# Shaping a minibinder for a Lachnospiraceae BIG2 domain-containing protein

Target: MAKLGGKYPAKAIKTLKSTATRITKFNNRKIDGKGVYTIYVVAMKREGGKETELAKSIVGIVAGGKDAKYTNVRSITLKTKTLSVAAGASAKIKAKTVRVDKKKKLADKKTKEFRYASSDNSIATVDENGNVTGVKAGTCKVYVYSKNGLAKAVSVTVK

Starting binder: QDDSPFVLELEIFPRPVELPDPEKVPPPTPDGVLVEVPPGLRPSAEVLEAVARAHRRIEDDIAR

In silico complex, binder last:
Amino acid sequence: MAKLGGKYPAKAIKTLKSTATRITKFNNRKIDGKGVYTIYVVAMKREGGKETELAKSIVGIVAGGKDAKYTNVRSITLKTKTLSVAAGASAKIKAKTVRVDKKKKLADKKTKEFRYASSDNSIATVDENGNVTGVKAGTCKVYVYSKNGLAKAVSVTVK
Amino acid sequence: QDDSPFVLELEIFPRPVELPDPEKVPPPTPDGVLVEVPPGLRPSAEVLEAVARAHRRIEDDIAR
């Protein structure tokens, strides 16, 4: 377990090829389920001593199961499942989180409840508050993702 | 095209001061954990699913 307020560890925990195993240690320390963690997974290809990054999960904030204050997002409920806007017009995505423990809060007040990303900014863009702006006629997806990296897709049509 | 063999590397840190925004436009991904890819690469579905699955397993392990 890393100390609260300590520096980031320099090296990641390494897992086996193509399948993550259960993680019970971090730098020879047991993960004790207390506190809040930042995680991501990277897929690496190795050829002749060269390493190439293939993919990376979005960075997630994860509360330990034994933390007294904080819980995690279990799921995202989209109130806006589809969205149609004219080019140049905007509309806001409406979504809610479902917490694992309703009696606890989501960690890290500086991080917004949701982050957003467009699958194709040439068709539609999205700002940090979930306002989607149409750019060019077409269709794309806007991803809504929670602090722990879970995501849902909104289908966007720009006319 | 075929990205095998590959390995998964996990990074676990204490709570950060700041959560970085994605640096690149995310690719289309299956429902679940959002997965980013480097520009110009098109990893297989196997790679994307393995990354997403591993992320959820680490989250579950921490959250127990």

The site on this BIG2 domain-containing protein consists mostly of strands and loops. The binder's first strand pairs with target T38 to M44, a long middle stretch passes target I58 and Y145, and a helix lies across target I39, V41 and S57.

All structures and outcomes here come from computation, and none has been measured. Each mutant edits the template, meaning the best binder so far.

## The helix and the paired strand

Q: Binder V47 touches target L54, and binder I58 touches target I23 and I39. What does V47L/I58A do?

A: Predicted binding is about the same, and the template stays. L47 adds target A43, while A58 hardly reaches its neighbors. A gain may offset a loss.

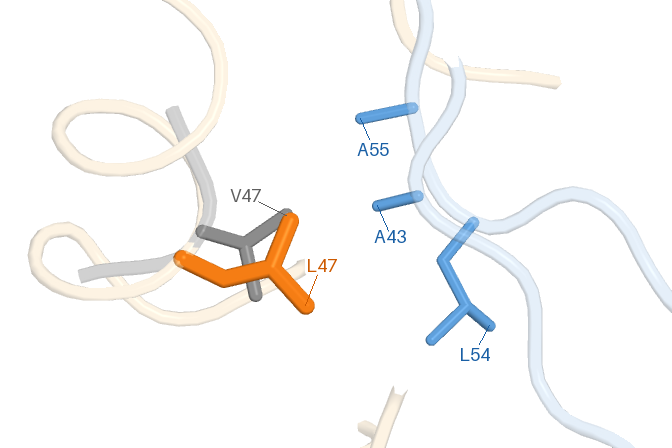
V47L near target A43, L54 and A55, with the old side chain gray, the new one orange and target residues blue. Here and below, any dashes link polar atoms that lie close in one sampled model; the text goes by what most predictions agree on, which may be fewer bonds.

Q: Binder F13 touches target Y8, P9 and T38, R15 pairs with target V36, and V17 grazes target K110. What about F13Y/R15G/V17R?

A: The mutant ranks better and becomes the template. Y13 reaches target Y40, G15 and R17 form backbone hydrogen bonds to target T38, and R17 also meets target Y8. Glycine's flexibility may help extend the pairing, though no edit is isolated.

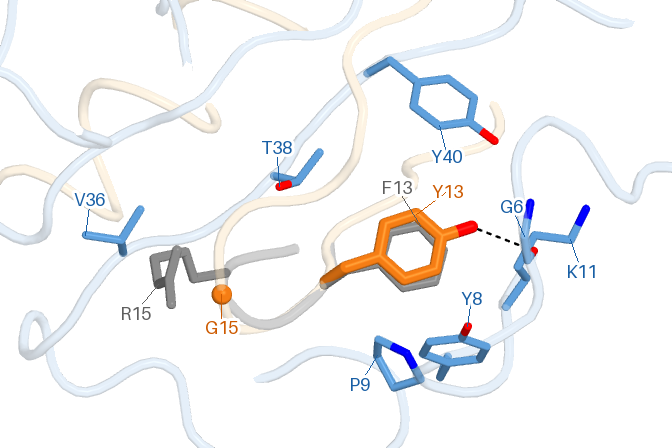
F13Y and R15G beside target Y8, P9, V36, T38 and Y40.

Q: Binder Q1 has no steady partner, while V51 sits against target V41, A43, K56 and S57. How does Q1K/V51M fare?

A: Predicted binding is weaker. K1 stays free and M51 adds target A55, but binder H55 loses its hydrogen bond to target S57. The longer methionine may nudge the helix out of place.

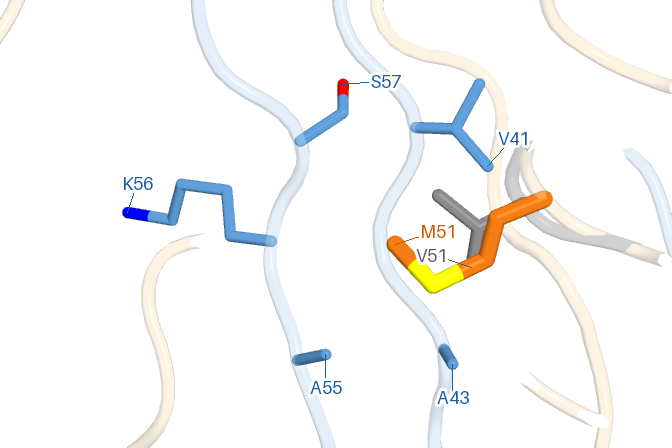
V51M among target V41, A43, A55, K56 and S57.

Q: Binder I12 nestles among target I23, F26, I31 and I39, L41 touches target L54, and Q1 is free. What follows from Q1M/I12K/L41Y?

A: The modelled interface deteriorates sharply. M1 and Y41 change little, but K12 leaves that cluster for target Y37 and the backbone of K34, and binder positions 13 and 15 lose pairing bonds. A charge probably suits this hydrophobic patch poorly.

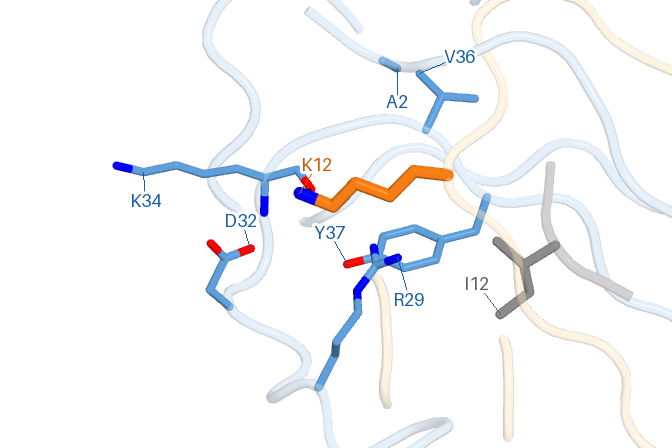
I12K near target K34, V36 and Y37, with the old binder laid onto the new pose.

## The middle stretch and the strand's aromatic neighbors

Q: Binder L34 lies against target I58, Y143 and Y145, and A63 makes a backbone bond with target G65. What is the effect of L34R/A63S?

A: The pair is expected to hurt. R34 keeps its partners and even hydrogen-bonds to target Y145, while S63 loses the G65 bond. That loss, or the cost of burying a charge, could be responsible.

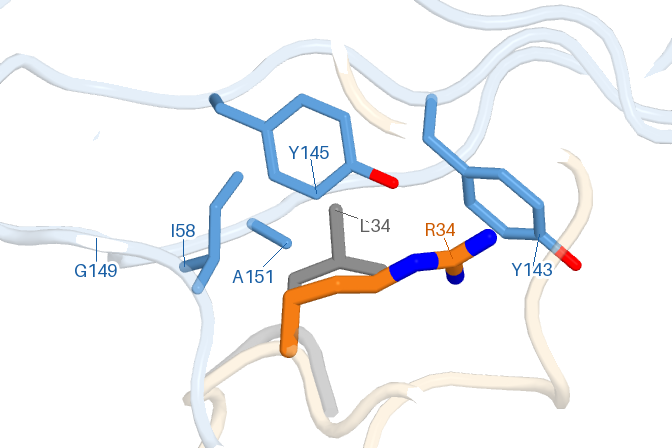
L34R beside target I58, Y143 and Y145.

Q: Binder E11 touches target K11 and Y40, and E46 has no steady contact. Where does E11F/E46R land?

A: Predicted binding is stronger, and this is the new template. F11 keeps the backbone pairing and covers target Y40 and V42, while R46 remains free. An aromatic ring on that nonpolar surface is the likelier contributor.

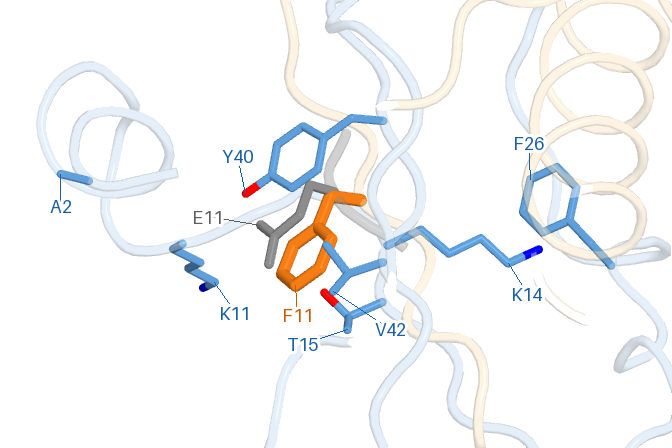
E11F near target K11, Y40 and V42.

Q: Binder G32 pairs with target A151, and H55 touches target I39 and hydrogen-bonds to target S57 and N148. How does G32E/H55F compare?

A: It ranks worse. E32 keeps its backbone bond, and F55 touches more of the target but loses histidine's hydrogen bonds. Extra packing may not repay the loss of polar partners.

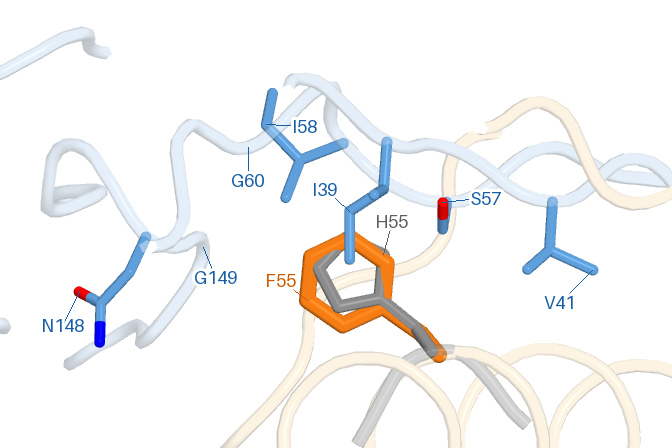
H55F among target I39, S57, G60, N148 and G149.

Q: Binder F11 covers target Y40 and V42, Y13 hydrogen-bonds to Y40, and G15 pairs with target V36 and T38. What happens on restoring the starting residues with F11E/Y13F/G15R?

A: Predicted binding is far weaker. E11 gives up target V42, F13 lacks the hydroxyl that bonds to Y40, and R15 loses the backbone pairing. The three positions appear important as a group.

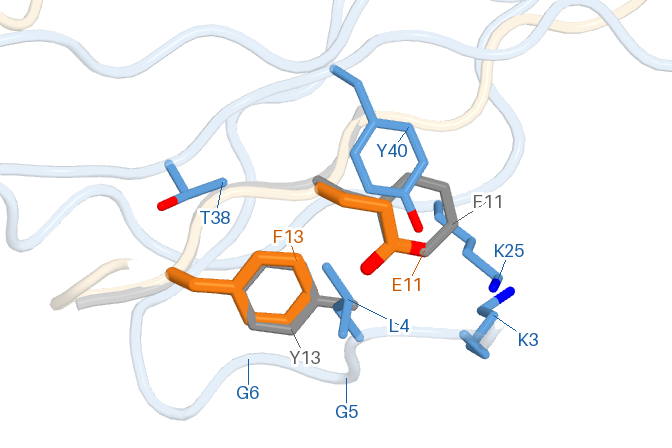
Y13F and F11E near target T38 and Y40.

Q: Binder E59 touches target V62 and hydrogen-bonds to target N148, and F11 still covers target Y40 and V42. What does F11E/E59Q bring?

A: The modelled interface deteriorates. E11 again loses target V42, and Q59 bonds to the backbone of target N148 but loses V62. This fits a preference for F11, although Q59 may share the cost.

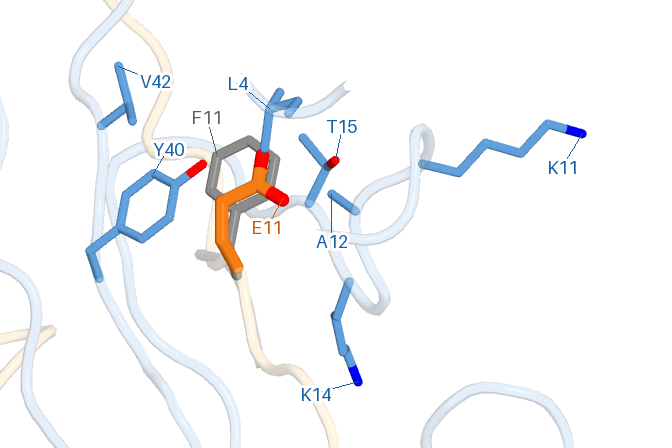
F11E beside target A12, Y40 and V42.

## The strand's first residues and the connecting loops

Q: Binder V7 touches target M44, and E9 forms a salt bridge with target R46 while lying near target E51. What comes of V7S/E9R?

A: The edits are predicted to be harmless, and the template is unchanged. S7 loses its packing, but both backbone bonds survive. R9 bridges to target E51 and now faces the like charge of target R46, so the electrostatics plausibly balance.

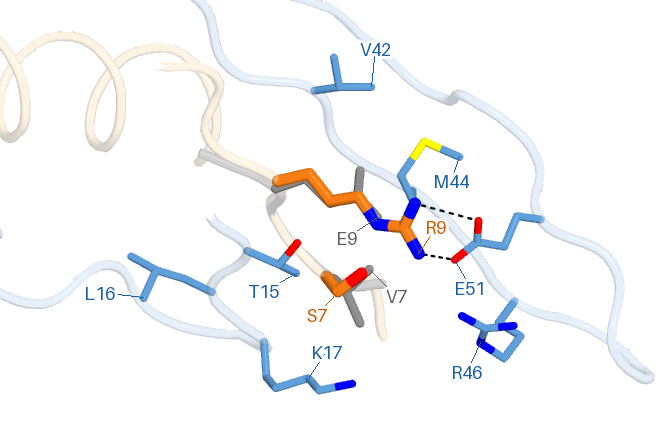
E9R and V7S near target M44, R46 and E51.

Q: Binder V25 only brushes target S119, as P28 does target Y143. How does V25I/P28L perform?

A: It ranks level with the template and is not kept. I25 stays peripheral, and L28 reaches target Y143, A151 and K152, while binder P22 loses target Y145. The added contacts bring no evident net gain.

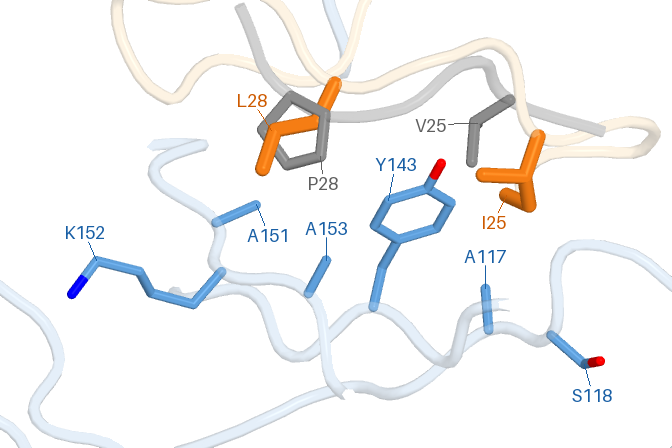
V25I and P28L near target S118, Y143, A151 and K152.

Q: Binder Y13 touches target Y8, P9, T38 and Y40, E18 forms a salt bridge with target K7, and V37 skims target L54. What about Y13R/E18D/V37T?

A: The combination is predicted to be harmful. R13 retains only its backbone bond, D18 exchanges the salt bridge for a like charge at target D108, and T37 stays marginal. Lost ring packing and repulsion could both contribute.

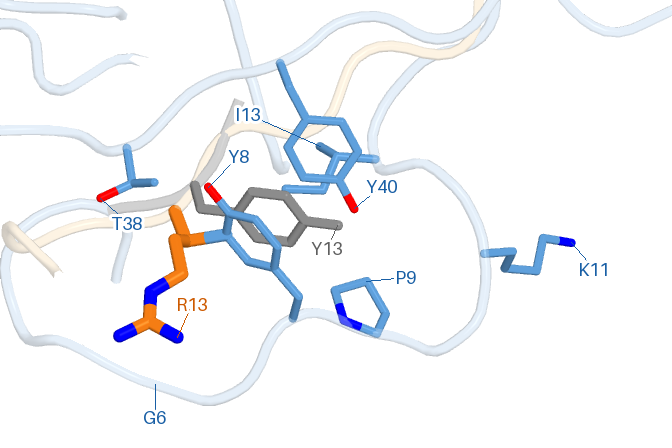
Y13R beside target Y8, P9, T38 and Y40.

Q: Binder R17 touches target Y8 and T38, and G32 bonds to the backbone of target A151. What does R17V/G32A change?

A: Predicted binding weakens. Both backbone bonds remain, but V17 misses target Y8 and binder E18 loses its salt bridge to target K7. Arginine's reach may steady this loop, or position 32 may need glycine, as both mutants replacing it rank worse.

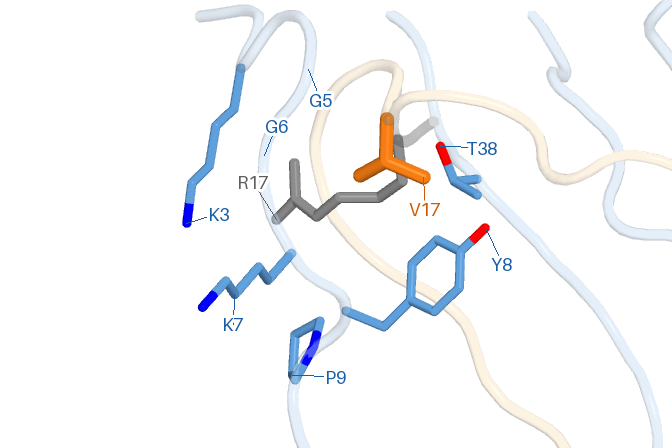
R17V near target K7, Y8 and T38.

## The hydrophobic faces of helix and strand

Q: Binder P43 touches target L54, and I62 rests among target I31, Y37 and V62. What is the result of P43E/I62K?

A: It ranks far worse, and the binder cannot be placed reliably. There are no new contacts to read, but a lysine on that nonpolar patch is a plausible cause, as is the loss of proline's rigidity.

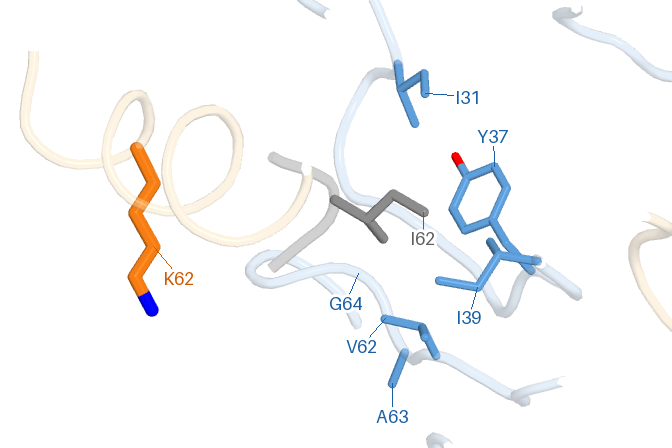
I62K near target I31, Y37 and V62, with the mutant laid onto the earlier design's pose.

Q: Binder P26 grazes target Y143, and I58 touches target F26 and I39. How does P26H/I58L turn out?

A: The modelled interface improves, so this mutant becomes the template. H26 remains peripheral, while L58 touches target I23 and I39. Leucine's shape and helix preference may help, though the contacts alone hardly explain the gain.

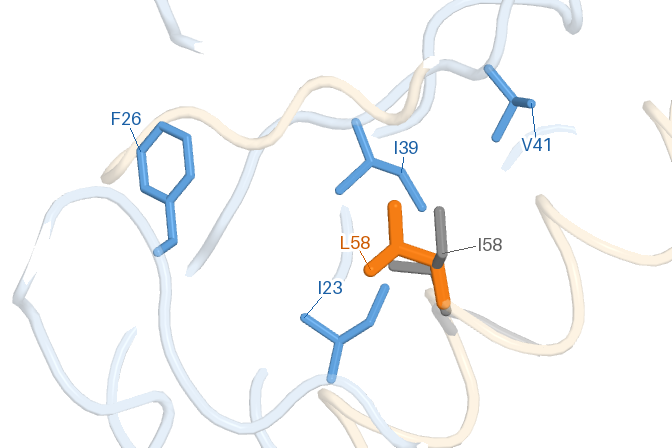
I58L among target I23, F26, I39 and V41.

Q: Binder I12 contacts target F26, Y37 and I39, while Y13 lies on target T38 and Y40. What follows from I12N/Y13R?

A: These edits are expected to hurt badly. N12 loses target I39, R13 loses target Y40, and binder G15 and R17 lose backbone bonds to target T38. As with K12, a polar residue here seems to unsettle the pairing, though R13 may add to the damage.

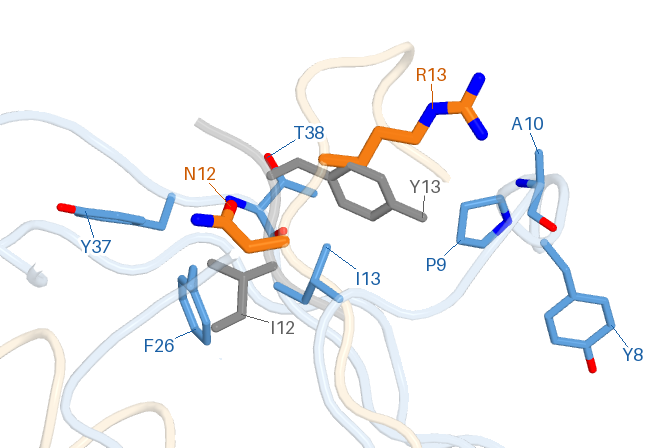
Y13R and I12N near target P9, F26, Y37 and T38.

Q: Binder L10 touches target I13, I23 and V41, and L58 touches target I23 and I39. What does L10N/L58N do?

A: Predicted binding is much weaker, with no dependable pose. Burying amides in this shared hydrophobic patch is probably costly. The mutant carrying A58 holds level, so the trouble may be polarity, or position 10, more than size at 58.

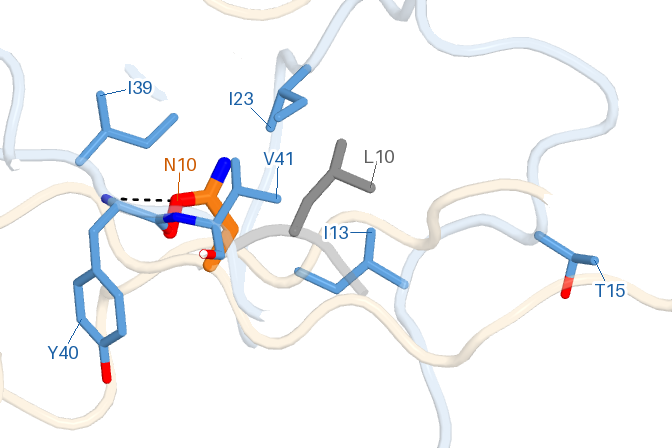
L10N near target I13, I23 and V41.

Q: Binder F11 covers target Y40 and V42, and V51 fits against target V41, A43 and A55 to S57. How does F11L/V51F fare?

A: The mutant ranks far worse. L11 loses target V42, F51 loses target A43, and binder Y13 no longer hydrogen-bonds to target Y40. Leucine may be too small at 11, and phenylalanine, like methionine, too large at 51.

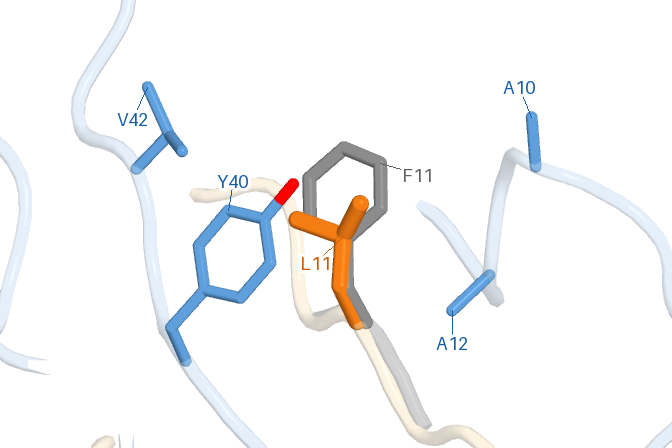
F11L beside target Y40 and V42.

## The whole interface

The best design carries E11F/F13Y/R15G/V17R/P26H/E46R/I58L and ranks far better than the start, with a confidently predicted interface.

Final binder: QDDSPFVLELFIYPGPRELPDPEKVHPPTPDGVLVEVPPGLRPSARVLEAVARAHRRLEDDIAR

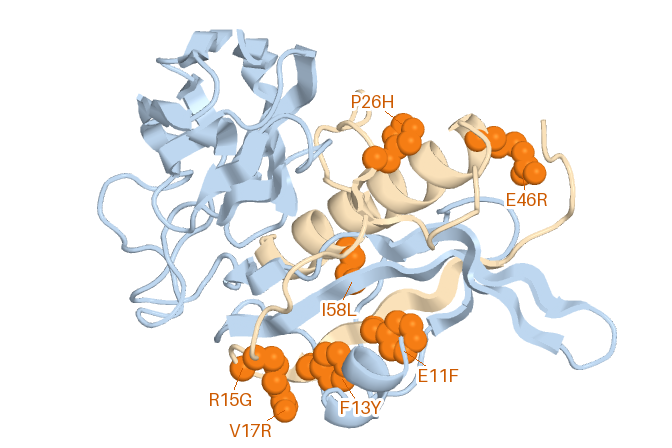
The final complex, with the target pale blue, the binder pale orange and side chains that differ from the start as orange spheres.

The predictions favor a binder strand paired along target V36 to M44. On one face, hydrophobic L10 and I12 join the helix's L58 and I62 to cover target I23, F26, Y37 and I39. On the other, aromatic F11 and Y13 cover target Y40, with F11 also reaching target V42. Binder G15 and R17 continue the backbone bonding at target T38.

Elsewhere in the binder, they favor compact V51, hydrogen-bonding H55 and E59 near target N148, and G32 and nonpolar L34 in the middle stretch. Positions 7, 9, 25 and 28 appear tolerant.

Because the edits come in groups, each preference is an inference. The things to avoid are polar or charged side chains at binder positions 10, 12, 58 and 62, bulk at 51, and loss of the rings at 11 and 13.